The target is an archaeal tRNA-intron lyase, or possibly one domain of it, an enzyme that cuts introns out of precursor tRNA. Its binding site is a surface where a loop and a helix lie close together.

Target sequence: MKQKFPIYLSGESLFSNSQKAFTFENSKKLGEIKNGKIIYSPFEAFYLLEEGKADIIHNNKTLKEQELMKIFTRKDKEFSVKYLVFKNLRKKGYIVKTGLKFGTEFRVYAKNEKHARWLVFPTASRNKINWQEFVSKNRIAHSTGKKMLIAIADSEQDISYYEISWLKI

The binder is a 118-residue nanobody, numbered sequentially rather than by an antibody scheme.

Starting sequence: QVQLVETGGGLVQAGGSLRLSCATSGFTSSIYFMGWYRQAPGKERELVASILTGSKINYADSVKGRFTISRDNAKNTISLEMNSLKPDDTAVYYCNINTIDDPDKDNWGQGTQVTVSS

This is the structural model for those sequences.
Amino acid sequence: MKQKFPIYLSGESLFSNSQKAFTFENSKKLGEIKNGKIIYSPFEAFYLLEEGKADIIHNNKTLKEQELMKIFTRKDKEFSVKYLVFKNLRKKGYIVKTGLKFGTEFRVYAKNEKHARWLVFPTASRNKINWQEFVSKNRIAHSTGKKMLIAIADSEQDISYYEISWLKI
Amino acid sequence: QVQLVETGGGLVQAGGSLRLSCATSGFTSSIYFMGWYRQAPGKERELVASILTGSKINYADSVKGRFTISRDNAKNTISLEMNSLKPDDTAVYYCNINTIDDPDKDNWGQGTQVTVSS
């Protein structure tokens, strides 16, 4: 049985200096190396917790899954929807990293690809589409050589994916 | 070859103001992301303010209402106007851009020190 490694929550920072953390960064691109440690997004930390790979430590206490979900949802009311998409793509073998510089939630790499294939916009099926945001996001994807991928989670947590292509007619 | 040169850092008393400037050059395609980051000693580099193509401007919560990012396309400069400075704003400030022809490559300046005394 493999032993879990610690991820420390301090303020808004999620980090680990465990050798297992470096191993997962190298093999699965989970987290980023910064200043001799691995820094995690909330999605990556929650994923490692849910997969039984890591414990989240705050003030010398191990947080339970529900406690961590409350913390992340307080800062981002759409965290759970976004996490469903993150998890689904990671489970399919894709590498999922932040897409915030592209104006989307995630940038996604297929296995062994040097460049991200998709800029992913996760949303719940109950949400309304802002067409100005849609056009802006797709323009950035097209200009940077990527495809926009709309990921829609329904109330039963099923996710449908729609790849958007820019066409000049 | 993309080059970024930050200027405008220095020592200032709390409550004071500074204006950072980043001269950009050497790119052959459009810039889609422009940002100012900062790194205090012992902390991770953090985003302070950014402009995404399409005029979306974002600020870190800690600087909203005090800092203003702007771009002058004619001069290829990115500015950060910092008002009501606090000691907690003390950091090295870095300019960053991404271009559409190599969009995953971050282009960083060397940074400029901002020190806010109490």

Every structure and outcome here is a prediction, with no affinity measurements behind it. At the start, the binder's F33, N96, N98 and D106 surround K101 in the target's loop, while its Y32, L52 and P103 rest against neighboring F102. The binder also reaches I140, S143 and T144 on the target's helix, and K146 beyond it. Each candidate is made from, and compared with, the best design so far, called the parent.

What does F33Y, in the binder's CDR1, do to the starting design? It is predicted to be neutral. Tyrosine lies against the target's K101 as phenylalanine does, suggesting that the shared ring matters more than the hydroxyl. The binder's D104 gains a hydrogen bond to the backbone of target A116, without evident benefit. The parent stays.

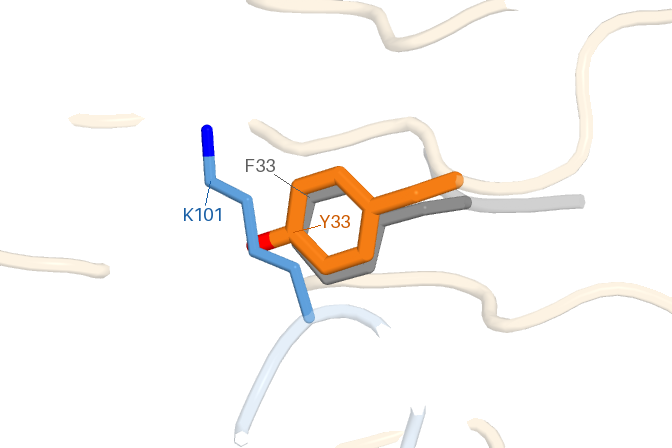
F33Y beside target K101, with the old side chain in gray, the new one in orange and target residues in blue. These views use one predicted model apiece and draw its polar contacts as dashes; the text counts only contacts that most of the models share.

How does a candidate with L52D in CDR2 and D104H in CDR3 compare? It is a poorer predicted binder and is set aside. In the parent, L52 contacts the target's F102 and I140, and D104 forms a salt bridge with target K146. The candidate cannot be placed reliably, so its contacts are unknown. Putting a charge against nonpolar residues or removing an ion pair could each be costly.

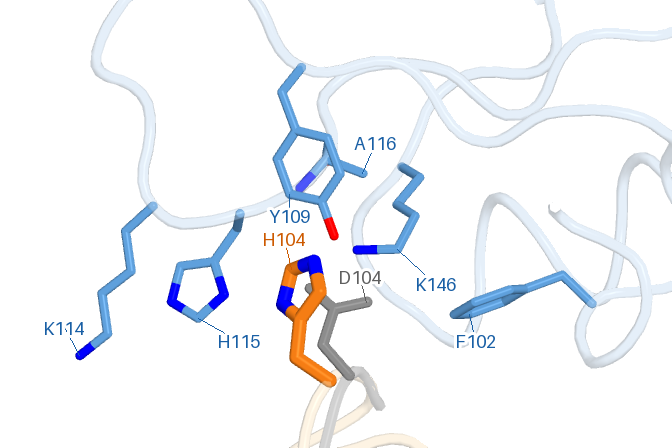
D104H laid onto the parent's pose, with target F102, Y109, K114, H115, A116 and K146.

What follows from L52I and K56Q, both in CDR2? Predicted affinity rises, and this candidate becomes the parent. I52 keeps leucine's contact with target I140 but touches K101 in place of F102. Neither residue at 56 holds a steady contact. Isoleucine's shape may fit better, or shedding a positive charge may suit this lysine-rich site, but the two effects are not separated here.

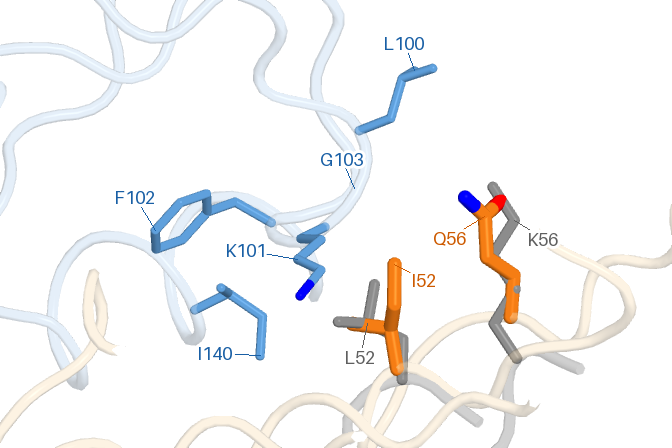
L52I and K56Q, with target L100, K101, F102, G103 and I140.

Does P103Q, in CDR3, change the prediction? It is predicted to be advantageous and is carried forward. Glutamine retains proline's packing against the target's F102 and T144, and adds hydrogen bonds to the T144 backbone and to K146, which plausibly explain the gain. The binder's D104 switches its salt bridge from target K146 to R107, while Y32 picks up target K101 and I52 picks up F102. Contacts from binder G54 and I100 to the target's S136 and S143, respectively, are lost.

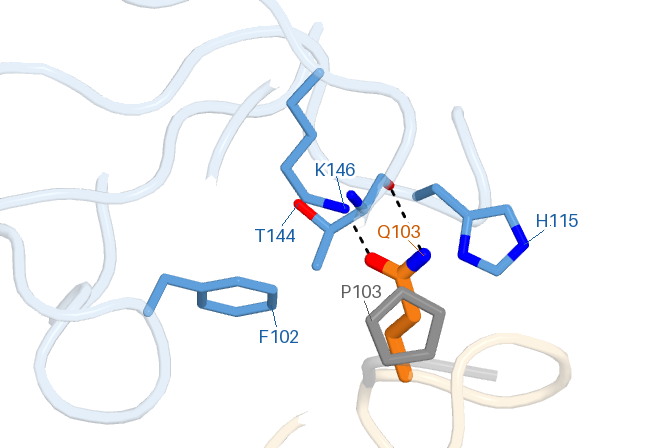
P103Q, with target F102, H115, T144 and K146.

How does F33Y fare in this parent? Predicted affinity is essentially unchanged, and the mutation is not kept. Either ring sits against target K101. A new hydrogen bond from the binder's G54 backbone to target R139 brings no clear advantage.

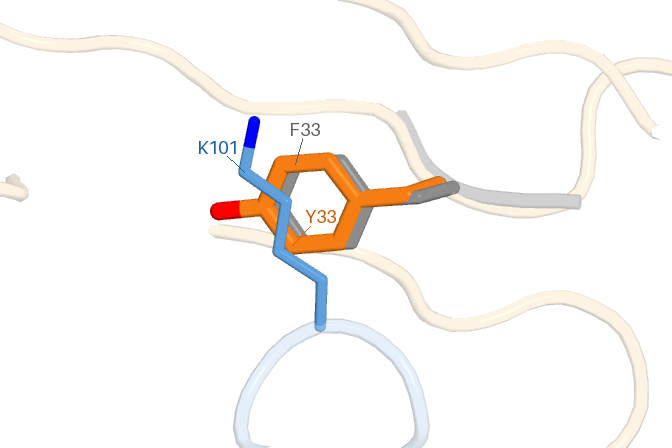
F33Y, with target K101.

And F33N at the same position? It is predicted to be severely damaging, so phenylalanine stays. The short, polar asparagine hardly reaches target K101, the binder shifts, and its N98 loses a hydrogen bond to that lysine. A broad ring probably supports the lysine's hydrocarbon stem and helps hold the binder in position.

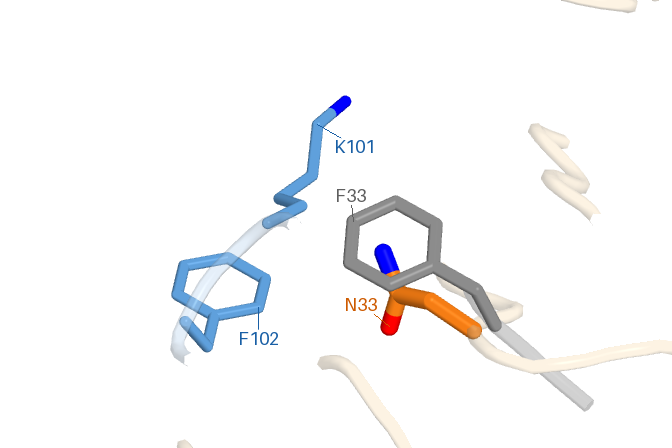
F33N, with target K101 and F102.

What is the effect of N98A in CDR3? Predicted affinity falls, and the parent is retained. Asparagine forms a hydrogen bond with target K101, whereas alanine has no polar side chain and only grazes it. The binder's framework residue L47 gains a contact with target L100, apparently too little to compensate.

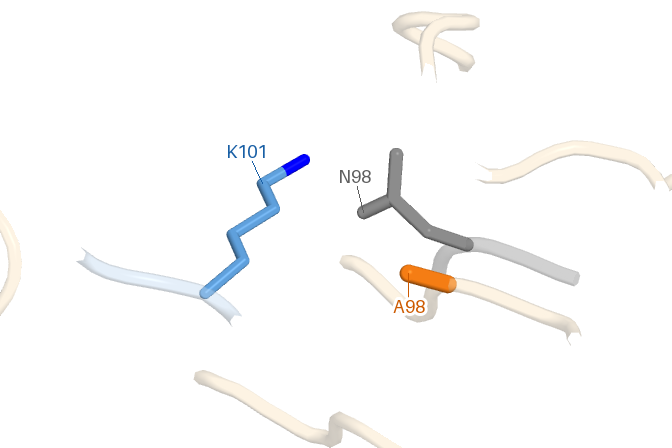
N98A, with target K101.

What happens when Q56K in CDR2 accompanies D101G in CDR3? The candidate is a far poorer predicted binder and is dropped. In the parent, Q56 only brushes the target's G103, S136 and I140, and binder D101 brushes target H115. These faint contacts do not explain the loss, and no dependable pose emerges for the candidate. Both mutations make the binder more positive, which may be unwelcome at a basic site.

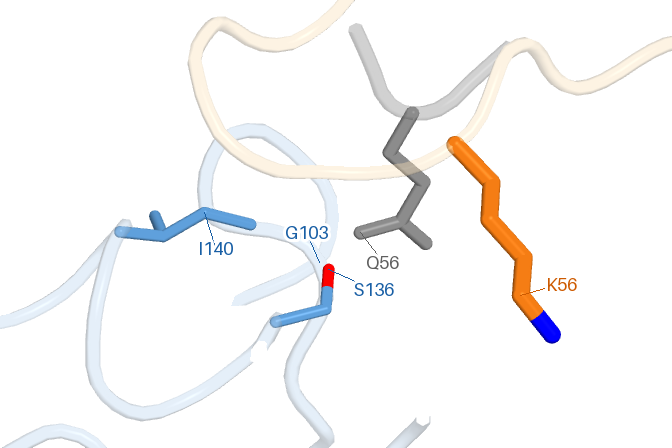
Q56K laid onto the parent's pose, with target G103, S136 and I140.

How does the model respond to T53S in CDR2? The mutation is predicted to be beneficial and joins the parent. Threonine leans on target I140, whereas serine hydrogen-bonds to target S143, and the binder's Q56 now settles against I140. Removing the methyl group may let the hydroxyl find a partner on the helix.

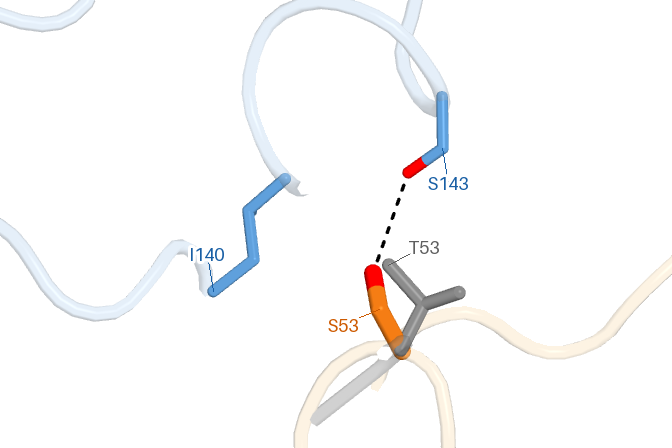
T53S, with target I140 and S143.

What does Q56K do by itself? It is predicted to be harmful, and glutamine is kept. Q56 rests on target I140, but lysine brings its positive charge close to target K137. The binder's S53 also loses its hydrogen bond to target S143, and N98 its packing against target K101. Repulsion is a likely cause, which hints that K56Q contributed to the earlier gain alongside L52I.

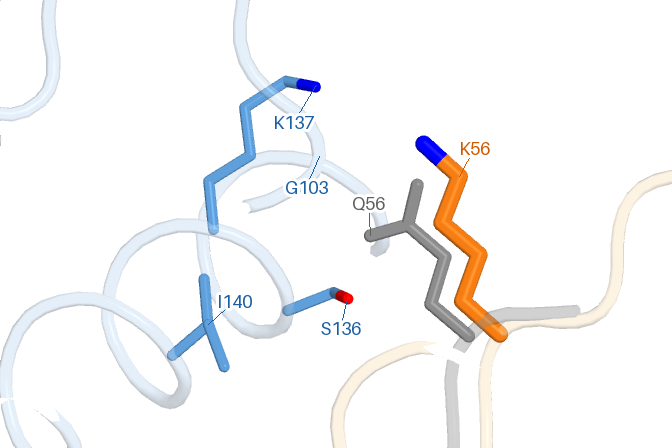
Q56K, with target G103, S136, K137 and I140.

Where does pairing F33Y with Q103P lead? Predicted affinity falls, so neither is adopted. Y33 still meets target K101. Proline touches the target's F102 and T144 but cannot reproduce glutamine's hydrogen bonds to the T144 backbone and K146. Binder D104 regains its bridge to K146, yet S53 trades its bond with target S143 for contact with I140, Q56 leaves I140, and Y32 leaves K101. Since F33Y alone is neutral in earlier parents, Q103P is the likelier cause.

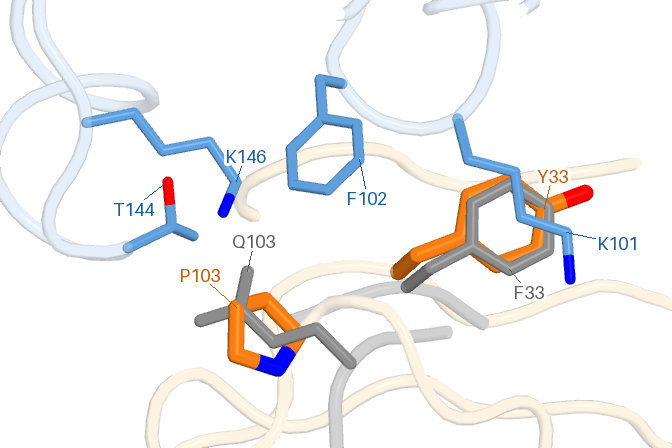
Q103P and F33Y, with target K101, F102, T144 and K146.

What comes of S55Y in CDR2? It is predicted to be tolerated, with no clear gain, and the parent is unchanged. Serine has no lasting contact with the target, while tyrosine lies against R139 and I140 on its helix. There seems to be room for a ring, though extra contact need not improve the prediction.

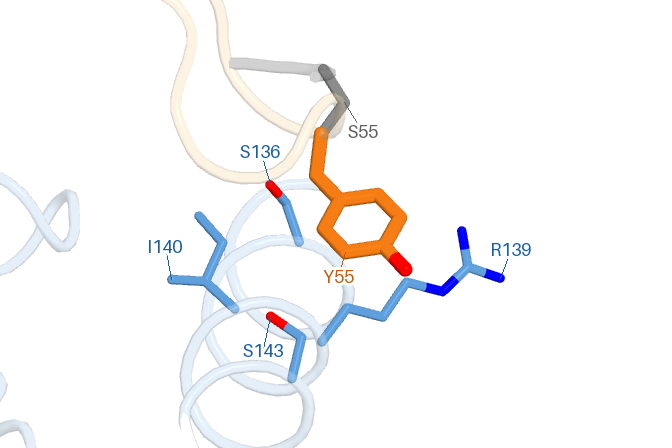
S55Y, with target S136, R139, I140 and S143.

How do F33I, S53L and D104V, one in each CDR, perform together? Predicted affinity falls sharply, and the candidate is discarded. No trustworthy placement is found, so only the parent's contacts offer clues. The mutations remove the ring against target K101, the hydroxyl bonded to S143, and a carboxylate that pairs with R107 and hydrogen-bonds to Y109. Aliphatic side chains cannot supply those polar interactions, but the blame cannot be assigned to any one mutation.

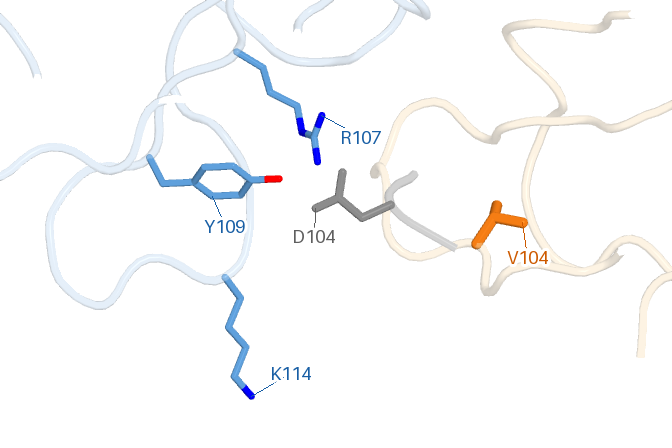
D104V laid onto the parent's pose, with target R107, Y109 and K114.

What about combining F33Y, S55F and I100L, also spread across the CDRs? This candidate is a better predicted binder, and all three mutations are carried forward. Y33 maintains the contact with target K101, and binder L100 sits against target T144 as isoleucine does. F55 covers the target's S136, R139 and I140, where serine has no steady partner. The binder's Y32 and N98 lose packing against K101. The added nonpolar surface at 55 may help, but tyrosine there is neutral and no candidate isolates phenylalanine's effect.

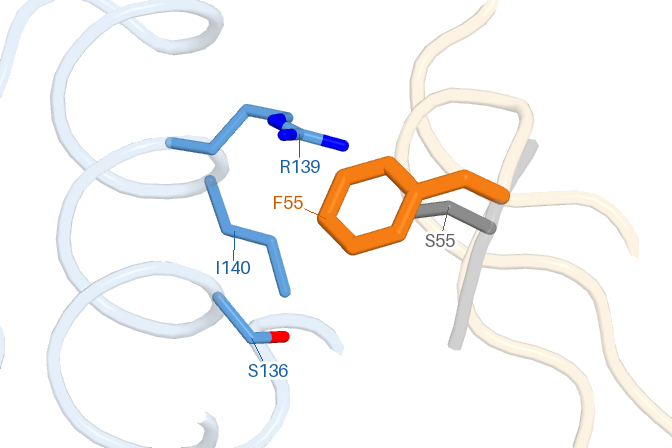
S55F, with target S136, R139 and I140.

What results from Y32L in CDR1 together with L100N in CDR3? The pair is predicted to be strongly deleterious and is rejected. Y32 spans the target's F102 and T144, whereas leucine reaches only F102. Binder L100 also presses on T144, but asparagine merely skims it and S143. Both mutations withdraw packing from T144, a plausible reason for the loss, although their shares are unknown.

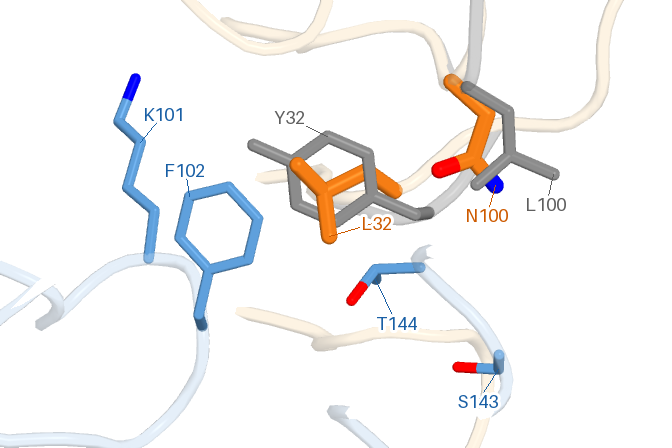
Y32L and L100N, with target K101, F102, S143 and T144.

How does S53A in CDR2 fare with N98D and D106E in CDR3? Predicted affinity falls steeply, and the parent stands. Alanine touches target I140 but gives up serine's hydrogen bond to S143. D98 replaces asparagine's hydrogen bond to target K101 with packing and a salt bridge. E106, however, loses aspartate's bridge to that lysine and lies near the like-charged target E32. Binder Q103 also loses its bond to the target's T144 backbone. Together, these costs appear to outweigh the new ion pair.

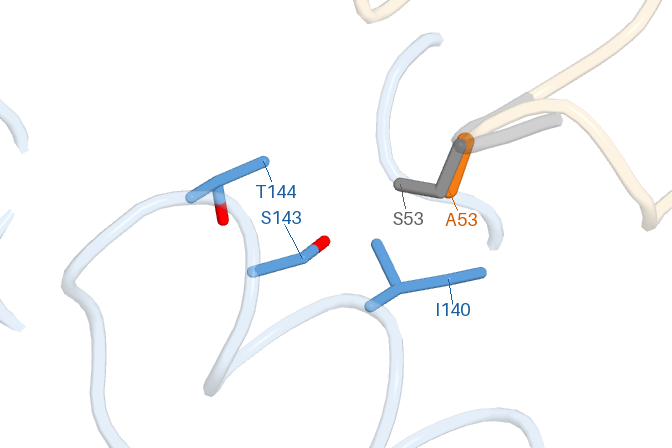
S53A, with target I140, S143 and T144.

The best design overall carries F33Y, L52I, T53S, S55F, K56Q, I100L and P103Q. It is a far better predicted binder than the starting nanobody, with moderate confidence in its modelled interface.

Final sequence: QVQLVETGGGLVQAGGSLRLSCATSGFTSSIYYMGWYRQAPGKERELVASIISGFQINYADSVKGRFTISRDNAKNTISLEMNSLKPDDTAVYYCNINTLDDQDKDNWGQGTQVTVSS

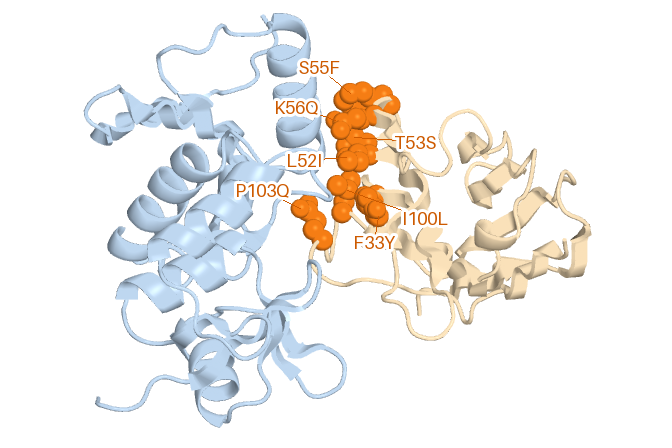
The final complex, with the target in pale blue, the binder in pale orange and side chains that differ from the start as orange spheres.

The predictions favor a binder that surrounds target K101 with an aromatic ring at 33, either phenylalanine or tyrosine, and polar partners in N96, N98 and D106. They favor nonpolar packing on the target's F102, I140 and T144, supplied by the binder's Y32, I52 and L100, with room for F55 against the helix. Polar groups do best where they have specific target partners: binder S53 with S143, Q103 with the T144 backbone and K146, and D104 with R107 and Y109. The support is most direct for positions 33, 53, 56, 98 and 103, where single mutations change the outcome. The predictions argue against lysine in place of the neutral Q56 near target K137, asparagine at 33, alanine at 98 and a return to proline at 103. More tentatively, they disfavor putting a charge at 52, removing the acid at 104, lengthening the one at 106, or stripping packing from target T144.